The target is a bacterial inositol-1-monophosphatase, an enzyme that removes phosphate from inositol monophosphate. The site spans its N-terminal helix, part of another helix, and neighboring strands and loops.

Target sequence: MPTVLQPLTAEAIALALDAGRILRRRFRTAVQVTLKGPADVVTAADIEAQSLIVRRLRRRFPAHGILAEEGLDATAGTEWRWIVDPLDGTKNFARGIPSFCVSIAVEREGRVEVGVVDDPVHEELFVAVRGAGAWCNGRPIRVSEVSALEAAFLGTGLPHRVGRFAGPVGRTFTRFATCSLGVRDRGAGALDLCYVACGRFDGYWEIDQSPWDVAAGGLIVEEAGGLMSDFRGGPFDSFGGETVASNGKIHDQILAVLAMPGGVPKRYRPPLRRR

Starting minibinder, 94 residues: MIRLRYVRSEEEDTIDVVASDGYRAEGIPVPDKSDEEVDAIIAEVNAYLEEYFRDLEDGISPEEFFSRNKLSRDAFAIFNYFLIVENAEAAEDR

Modelled complex:
């Protein structure tokens, strides 16, 4: 690991753990406040976790940019920038379902160099540094060896704007469900990517994700020996809104299913633009 | 055998971790952790390292060691720097 990445890696991990403790402390107590909607309760947990992260980053790295899900985009003209999701799996959190995480990525000039995902309920901390491999709780992790899609266990999710994509989303789900070992919608895309990286899933696909959903997990998959792409097998872009991840061995088989008629909108526009 | 100690910065609420071979990781955040809590984390890492090197001496593979042994997330937060750095450098064959 380059010397310049050491302090960034240390801070990313500490922030993910401290934000994860906030989420774990609030988990299932926040549901007691319900009935105005999950967004009101989760927003309080999101705001507390994001405020901790942003405050410490501004103190320690005042020249770095920050892009965070809850309405902060201070990235223009910065060499280093942090892409933060203080709570991935907001609906799960609000309903007391223990599938959610903190996701933090560090970019240098648009390239992710550090990725950290903390699952505070299951106490699993996933870390990758570019060129240095992927890790979970001090153990090196690698993608699976499954080579046939019919034996593959796959992750996916439903985008917030699923109404715009209902036909394609429904068709691709059904196609994968009928030609694979199984499909899971766990409601936390960053964790699904980590599960590909550690071989619990063999592949993953989802449309209409934001950079904070996939930037950290994308590096973790790549450093675990996996492959990331858009839906056409082009270079993965965390701002592109199309995510395919796999162990590499089944990647072309996943792409072939996605390419079937009516599976993917041809003129897709992602939710955010890179600045 | 590699063993860790630390030096704490009171103003920044960080530690520098120092390995017995001279490697140093600086500015590791430990906000809201007491000296007793940091001592316990460092002790966990040192016990893990001691067992790793003992297992290597006994002919146990790194793969088998990792399959049986885990760190807490707090211990991994400190120790992952050395694992990531050491593995990358070792792979280049210095």

All structures and binding outcomes here are computed predictions, not measurements.

Trial 1. With p.Glu89Asp, the binder is expected to bind more tightly than the starting design. Glu89, in the binder's third helix, has no stable partner, while the shorter aspartate grazes target Met1. Nearby, binder Asn80 gains packing against target Leu125, and binder Tyr81 a hydrogen bond to the backbone of target Gln6. The benefit may therefore come from how the whole helix settles. This variant becomes the running best.

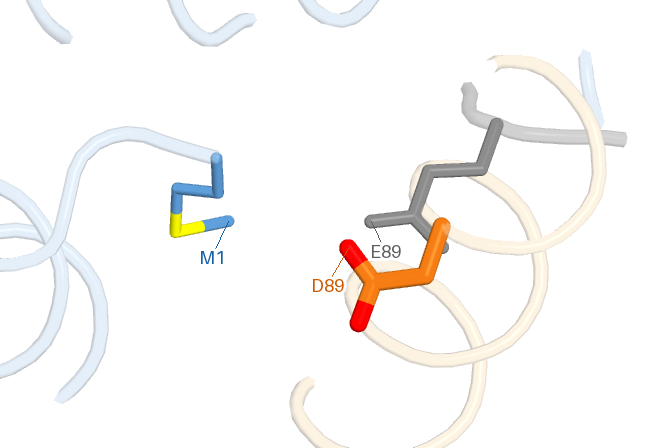
p.Glu89Asp beside target Met1, with the old binder laid onto the new pose, the old side chain gray, the new one orange and the target blue. Only one of the repeated predictions is pictured each time, with dashes for its possible hydrogen bonds; a bond that most other predictions lack is treated as absent in the text.

Trial 2. Introducing p.Gly27Asp greatly decreases predicted affinity. Both residues, in the binder's third strand, make a backbone hydrogen bond to target Arg60, so the contacts do not explain the loss. Glycine may allow a backbone shape or close approach that aspartate cannot.

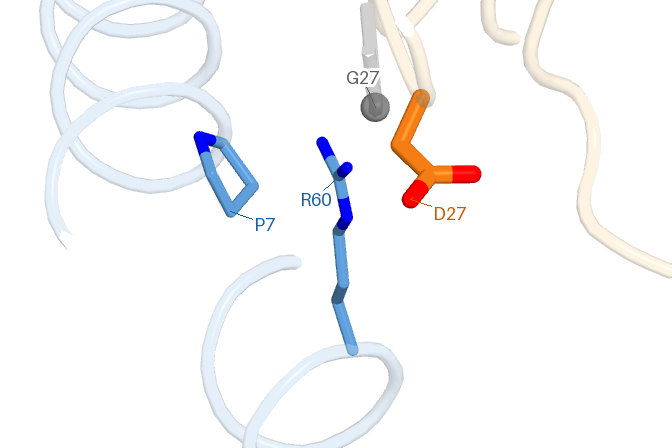
p.Gly27Asp with target Pro7 and Arg60.

Trial 3. In the p.Ile84Asn variant, modelled recognition of the target is far poorer. Ile84, in the binder's third helix, rests against target Val127 and Trp135. The variant cannot be placed reliably, plausibly because a polar amide is a poor substitute for hydrocarbon on this hydrophobic patch.

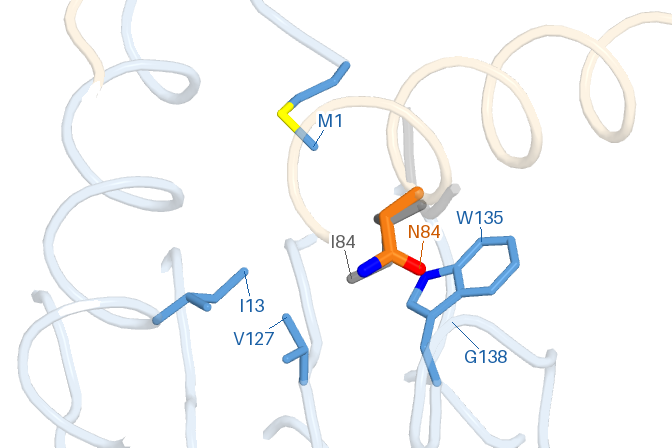
p.Ile84Asn laid onto the earlier pose, with target residues including Val127 and Trp135.

Trial 4. For p.Asp13Arg/p.Glu26Tyr/p.Glu63Asp, the prediction is much worse binding. Binder loop residue 13 loses its light contact with target Arg59, perhaps through charge repulsion. Strand residue 26 still brushes target Gln6 but leaves Pro7, and Asp63, in the binder's second helix, gains a salt bridge to target Arg139. Elsewhere, binder Gly27 loses its bond to target Arg60, and binder Tyr81 its packing on target Gln6. These losses may outweigh the new bridge, though no single mutation can be blamed.

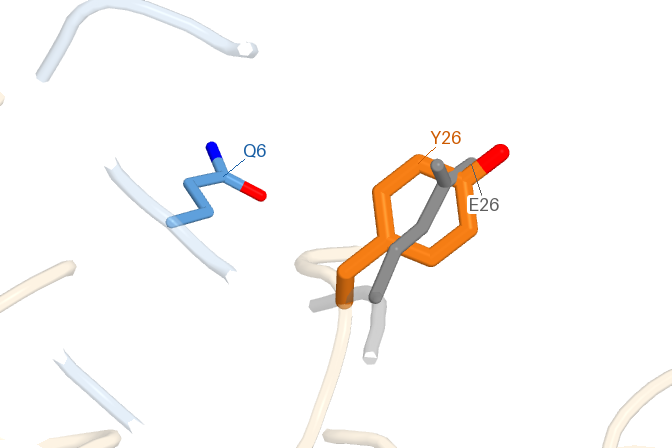
p.Glu26Tyr with target Gln6.

Trial 5. Placing p.Ile28Lys/p.Pro29Gln/p.Ala88Val in the running best shifts predicted binding very unfavorably. In the binder's third strand, Ile28 skims target Ala10, and Pro29 lies against target Ala10, Glu11 and Ala14. In its third helix, Ala88 lightly meets target Ala132 and Trp135. The variant has no dependable pose, but long polar side chains seem ill suited to the alanine surface facing that strand.

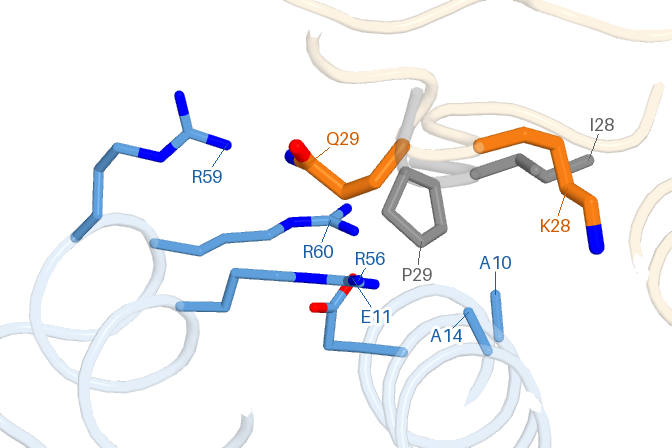
p.Ile28Lys/p.Pro29Gln with target residues including Ala10, Glu11 and Ala14.

Trial 6. With p.Ala88Val alone, the binder is expected to bind less tightly. Valine packs against target Met1 and Ala132, yet fuller contact brings no benefit. Its branched side chain may crowd the site or suit the helix less well. The loss is smaller than in trial 5, suggesting that the strand mutations add harm there.

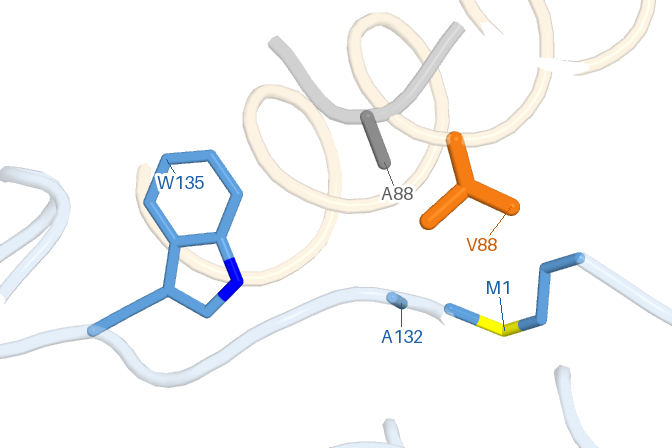
p.Ala88Val with target Met1, Ala132 and Trp135.

Trial 7. Introducing p.Gly27Leu/p.Glu63Trp/p.Ile84Val sharply lowers computed affinity, leaving no trustworthy pose. Leucine adds bulk where the binder's backbone bonds to target Arg60, tryptophan replaces an acid near target Arg139, and valine offers less hydrocarbon to target Val127 and Trp135. Any of these could contribute.

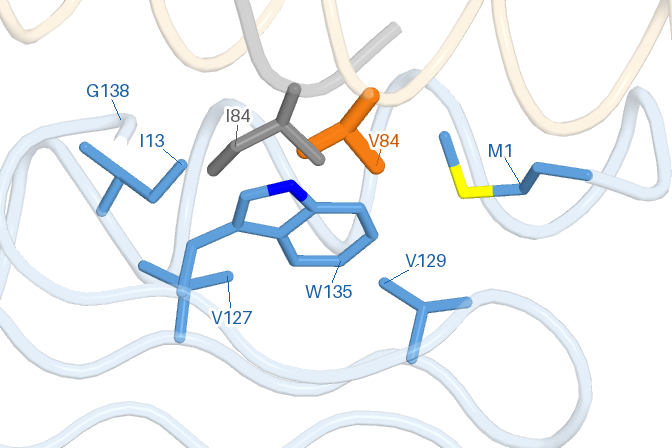
p.Ile84Val with target residues including Val127, Val129 and Trp135.

Trial 8. In the p.Glu63Tyr/p.Phe76Asn/p.Ile84Met variant, predicted recognition is much poorer. Phe76, in the binder's third helix, lies against target Leu17 and Asn137, a surface that asparagine probably cannot cover. The binder also gives up its acid near target Arg139 and puts a more flexible side chain at position 84. The new contacts are too uncertain to separate these effects. The running best still carries only p.Glu89Asp.

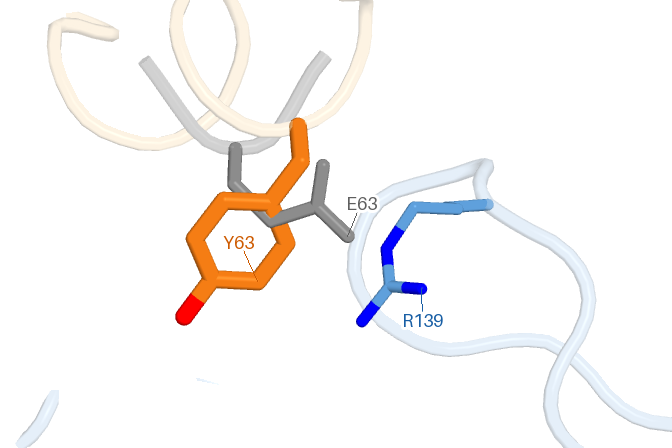
p.Glu63Tyr laid onto the earlier pose, with target Arg139.

Trial 9. For p.Tyr81Phe, the prediction is better binding. Removing the hydroxyl from this third-helix residue costs the hydrogen bond to the backbone of target Gln6. The ring nevertheless stays against target Gln6, Thr9, Ala10 and Ile13, and now reaches Met1. Binder Glu26 also packs against target Gln6, and binder Arg73 gains a salt bridge to target Asp18. A buried hydroxyl must shed its water, and here its hydrogen bond may not repay that cost. The mutation is kept.

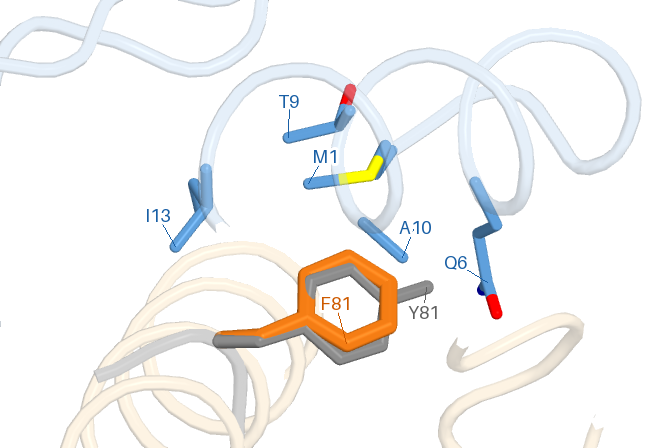
p.Tyr81Phe with target Met1, Gln6, Thr9, Ala10 and Ile13.

Trial 10. Placed in the running best, p.Arg73Ser/p.Glu86Arg/p.Asn87Asp favorably shifts modelled binding. All three lie in the third helix. Binder Arg73 contacts target Leu17 and pairs with Asp18, but sits close to the like charge of target Arg21. Serine hydrogen-bonds to that arginine instead, which may relieve repulsion. Binder residue 86 has no stable partner before or after, while residue 87 keeps its packing on target Trp135 and adds a hydrogen bond to it. Binder Ala88 also settles against that tryptophan, and binder Phe81 leaves target Met1. All three mutations are carried forward, their separate contributions unknown.

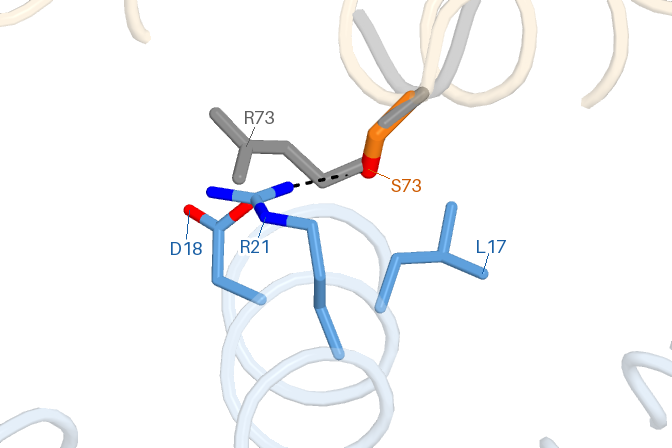
p.Arg73Ser with target Leu17, Asp18 and Arg21.

Trial 11. With p.Pro62Trp, the binder is expected to bind about as tightly. Pro62, in its second helix, rests on target Arg139, and tryptophan extends the contact to target Asn137. Covering more of this polar loop apparently adds little, and proline stays.

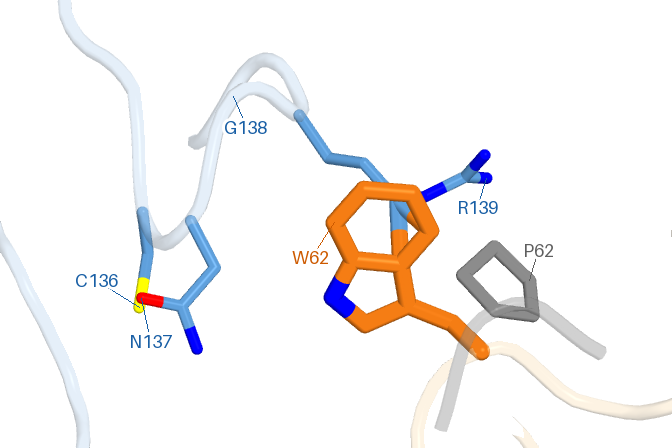
p.Pro62Trp with target Cys136, Asn137, Gly138 and Arg139.

Trial 12. Introducing p.Pro31Glu leaves predicted affinity essentially unchanged. The binder's loop proline only grazes target Arg56 and Arg59, whereas glutamate packs against Arg56 and forms a salt bridge with it. Binder Phe66 also gains contact with target Asn137. Competition from water and a looser loop may offset these gains. The mutation is not kept.

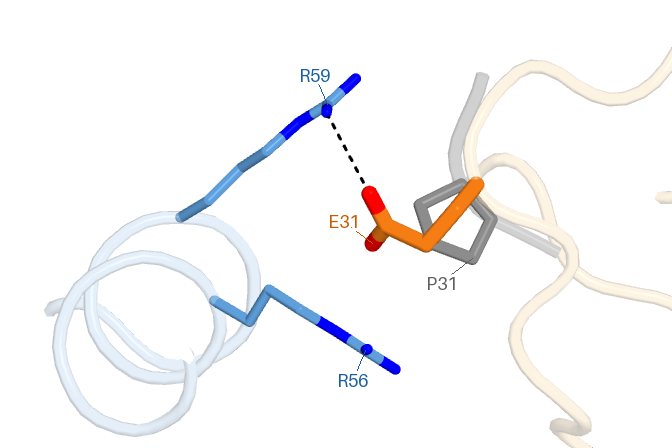
p.Pro31Glu with target Arg56 and Arg59.

Trial 13. In the p.Gly27Ala/p.Phe76Asp/p.Phe81Arg variant, computed recognition is far poorer, and no reliable pose emerges. Charged groups replace the binder's rings against target Leu17 and Ile13, and the strand glycine gains a methyl group. The cost of burying charge is a likely cause, although no mutation is tested alone.

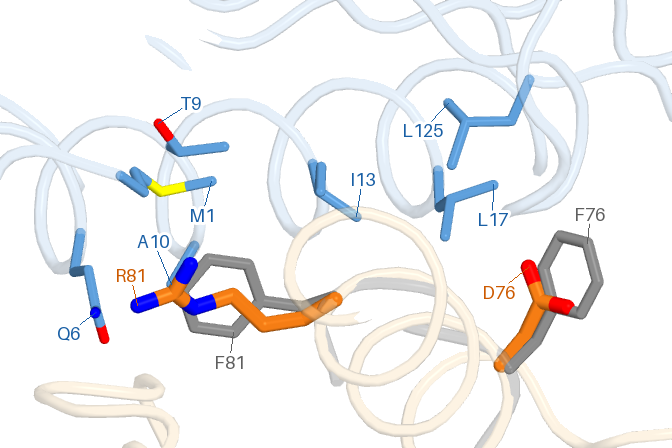
p.Phe76Asp/p.Phe81Arg laid onto the earlier pose, with target residues including Ala10, Ile13 and Leu17.

Trial 14. For p.Ala25His/p.Pro29Glu/p.Asp32Glu, the prediction is much weaker binding. Binder strand residue 25 brushes target Gln6 either way. Binder Glu29 forms a salt bridge with target Arg60, but gives up proline's packing and approaches the like charge of target Glu11. Binder loop residue 32 loses its salt bridge to target Arg59, and binder Val85 its packing on target Gln6. Together these costs probably exceed the gain.

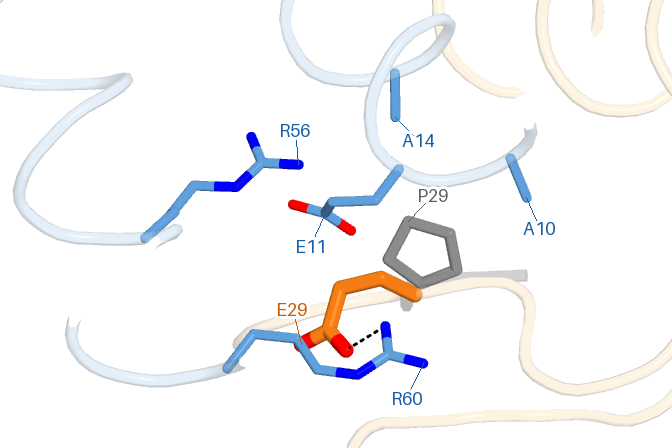
p.Pro29Glu with target Ala10, Glu11, Ala14, Arg56 and Arg60.

Trial 15. Placed alone in the running best, p.Glu26Tyr leaves predicted binding about where it was. The backbone hydrogen bond to target Gln6 persists, and the ring adds packing there to no clear benefit. Binder Phe66 again meets target Asn137. This hints that the loss in trial 4 involves the other mutations, though the running best has since changed. Glutamate stays.

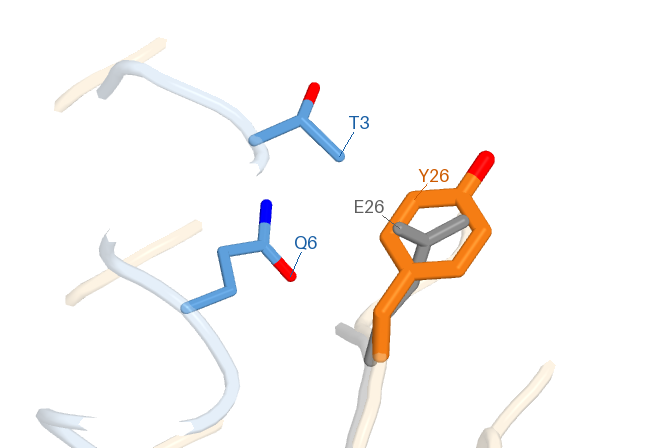
p.Glu26Tyr with target Thr3 and Gln6.

The best design overall comes from trial 10. It carries p.Arg73Ser/p.Tyr81Phe/p.Glu86Arg/p.Asn87Asp/p.Glu89Asp and is predicted to bind far better than the start, with a confidently modelled interface.

Final sequence: MIRLRYVRSEEEDTIDVVASDGYRAEGIPVPDKSDEEVDAIIAEVNAYLEEYFRDLEDGISPEEFFSRNKLSSDAFAIFNFFLIVRDADAAEDR

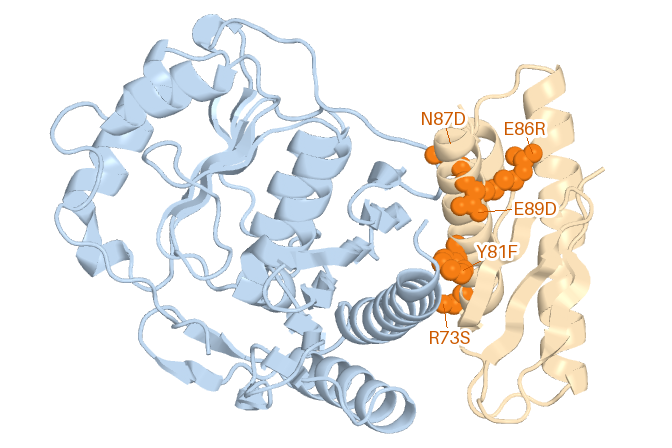
The final complex, with the target pale blue, the binder pale orange and side chains that differ from the start as orange spheres.

The predictions favor a binder whose third helix presents a hydrophobic face: Phe76 against target Leu17, Phe81 against target Ala10 and Ile13, and Ile84 against target Val127 and Trp135. Around it they favor short side chains, with binder Ala88 and Asp89 near target Met1. Binder Ser73 and Asp87, supported only as part of a group, supply hydrogen bonds to target Arg21 and Trp135.

In the binder's third strand, the favored residues are Gly27 beside target Arg60 and Pro29 against the target's alanines. Acids at binder positions 13 and 32 pair with target Arg59, and one at 63 with target Arg139, though none is tested alone. The predictions argue against polar or charged replacements on the hydrophobic face or at position 29, and against added bulk at 27 or 88. Extra contacts at binder positions 26, 31 and 62 bring no clear predicted gain.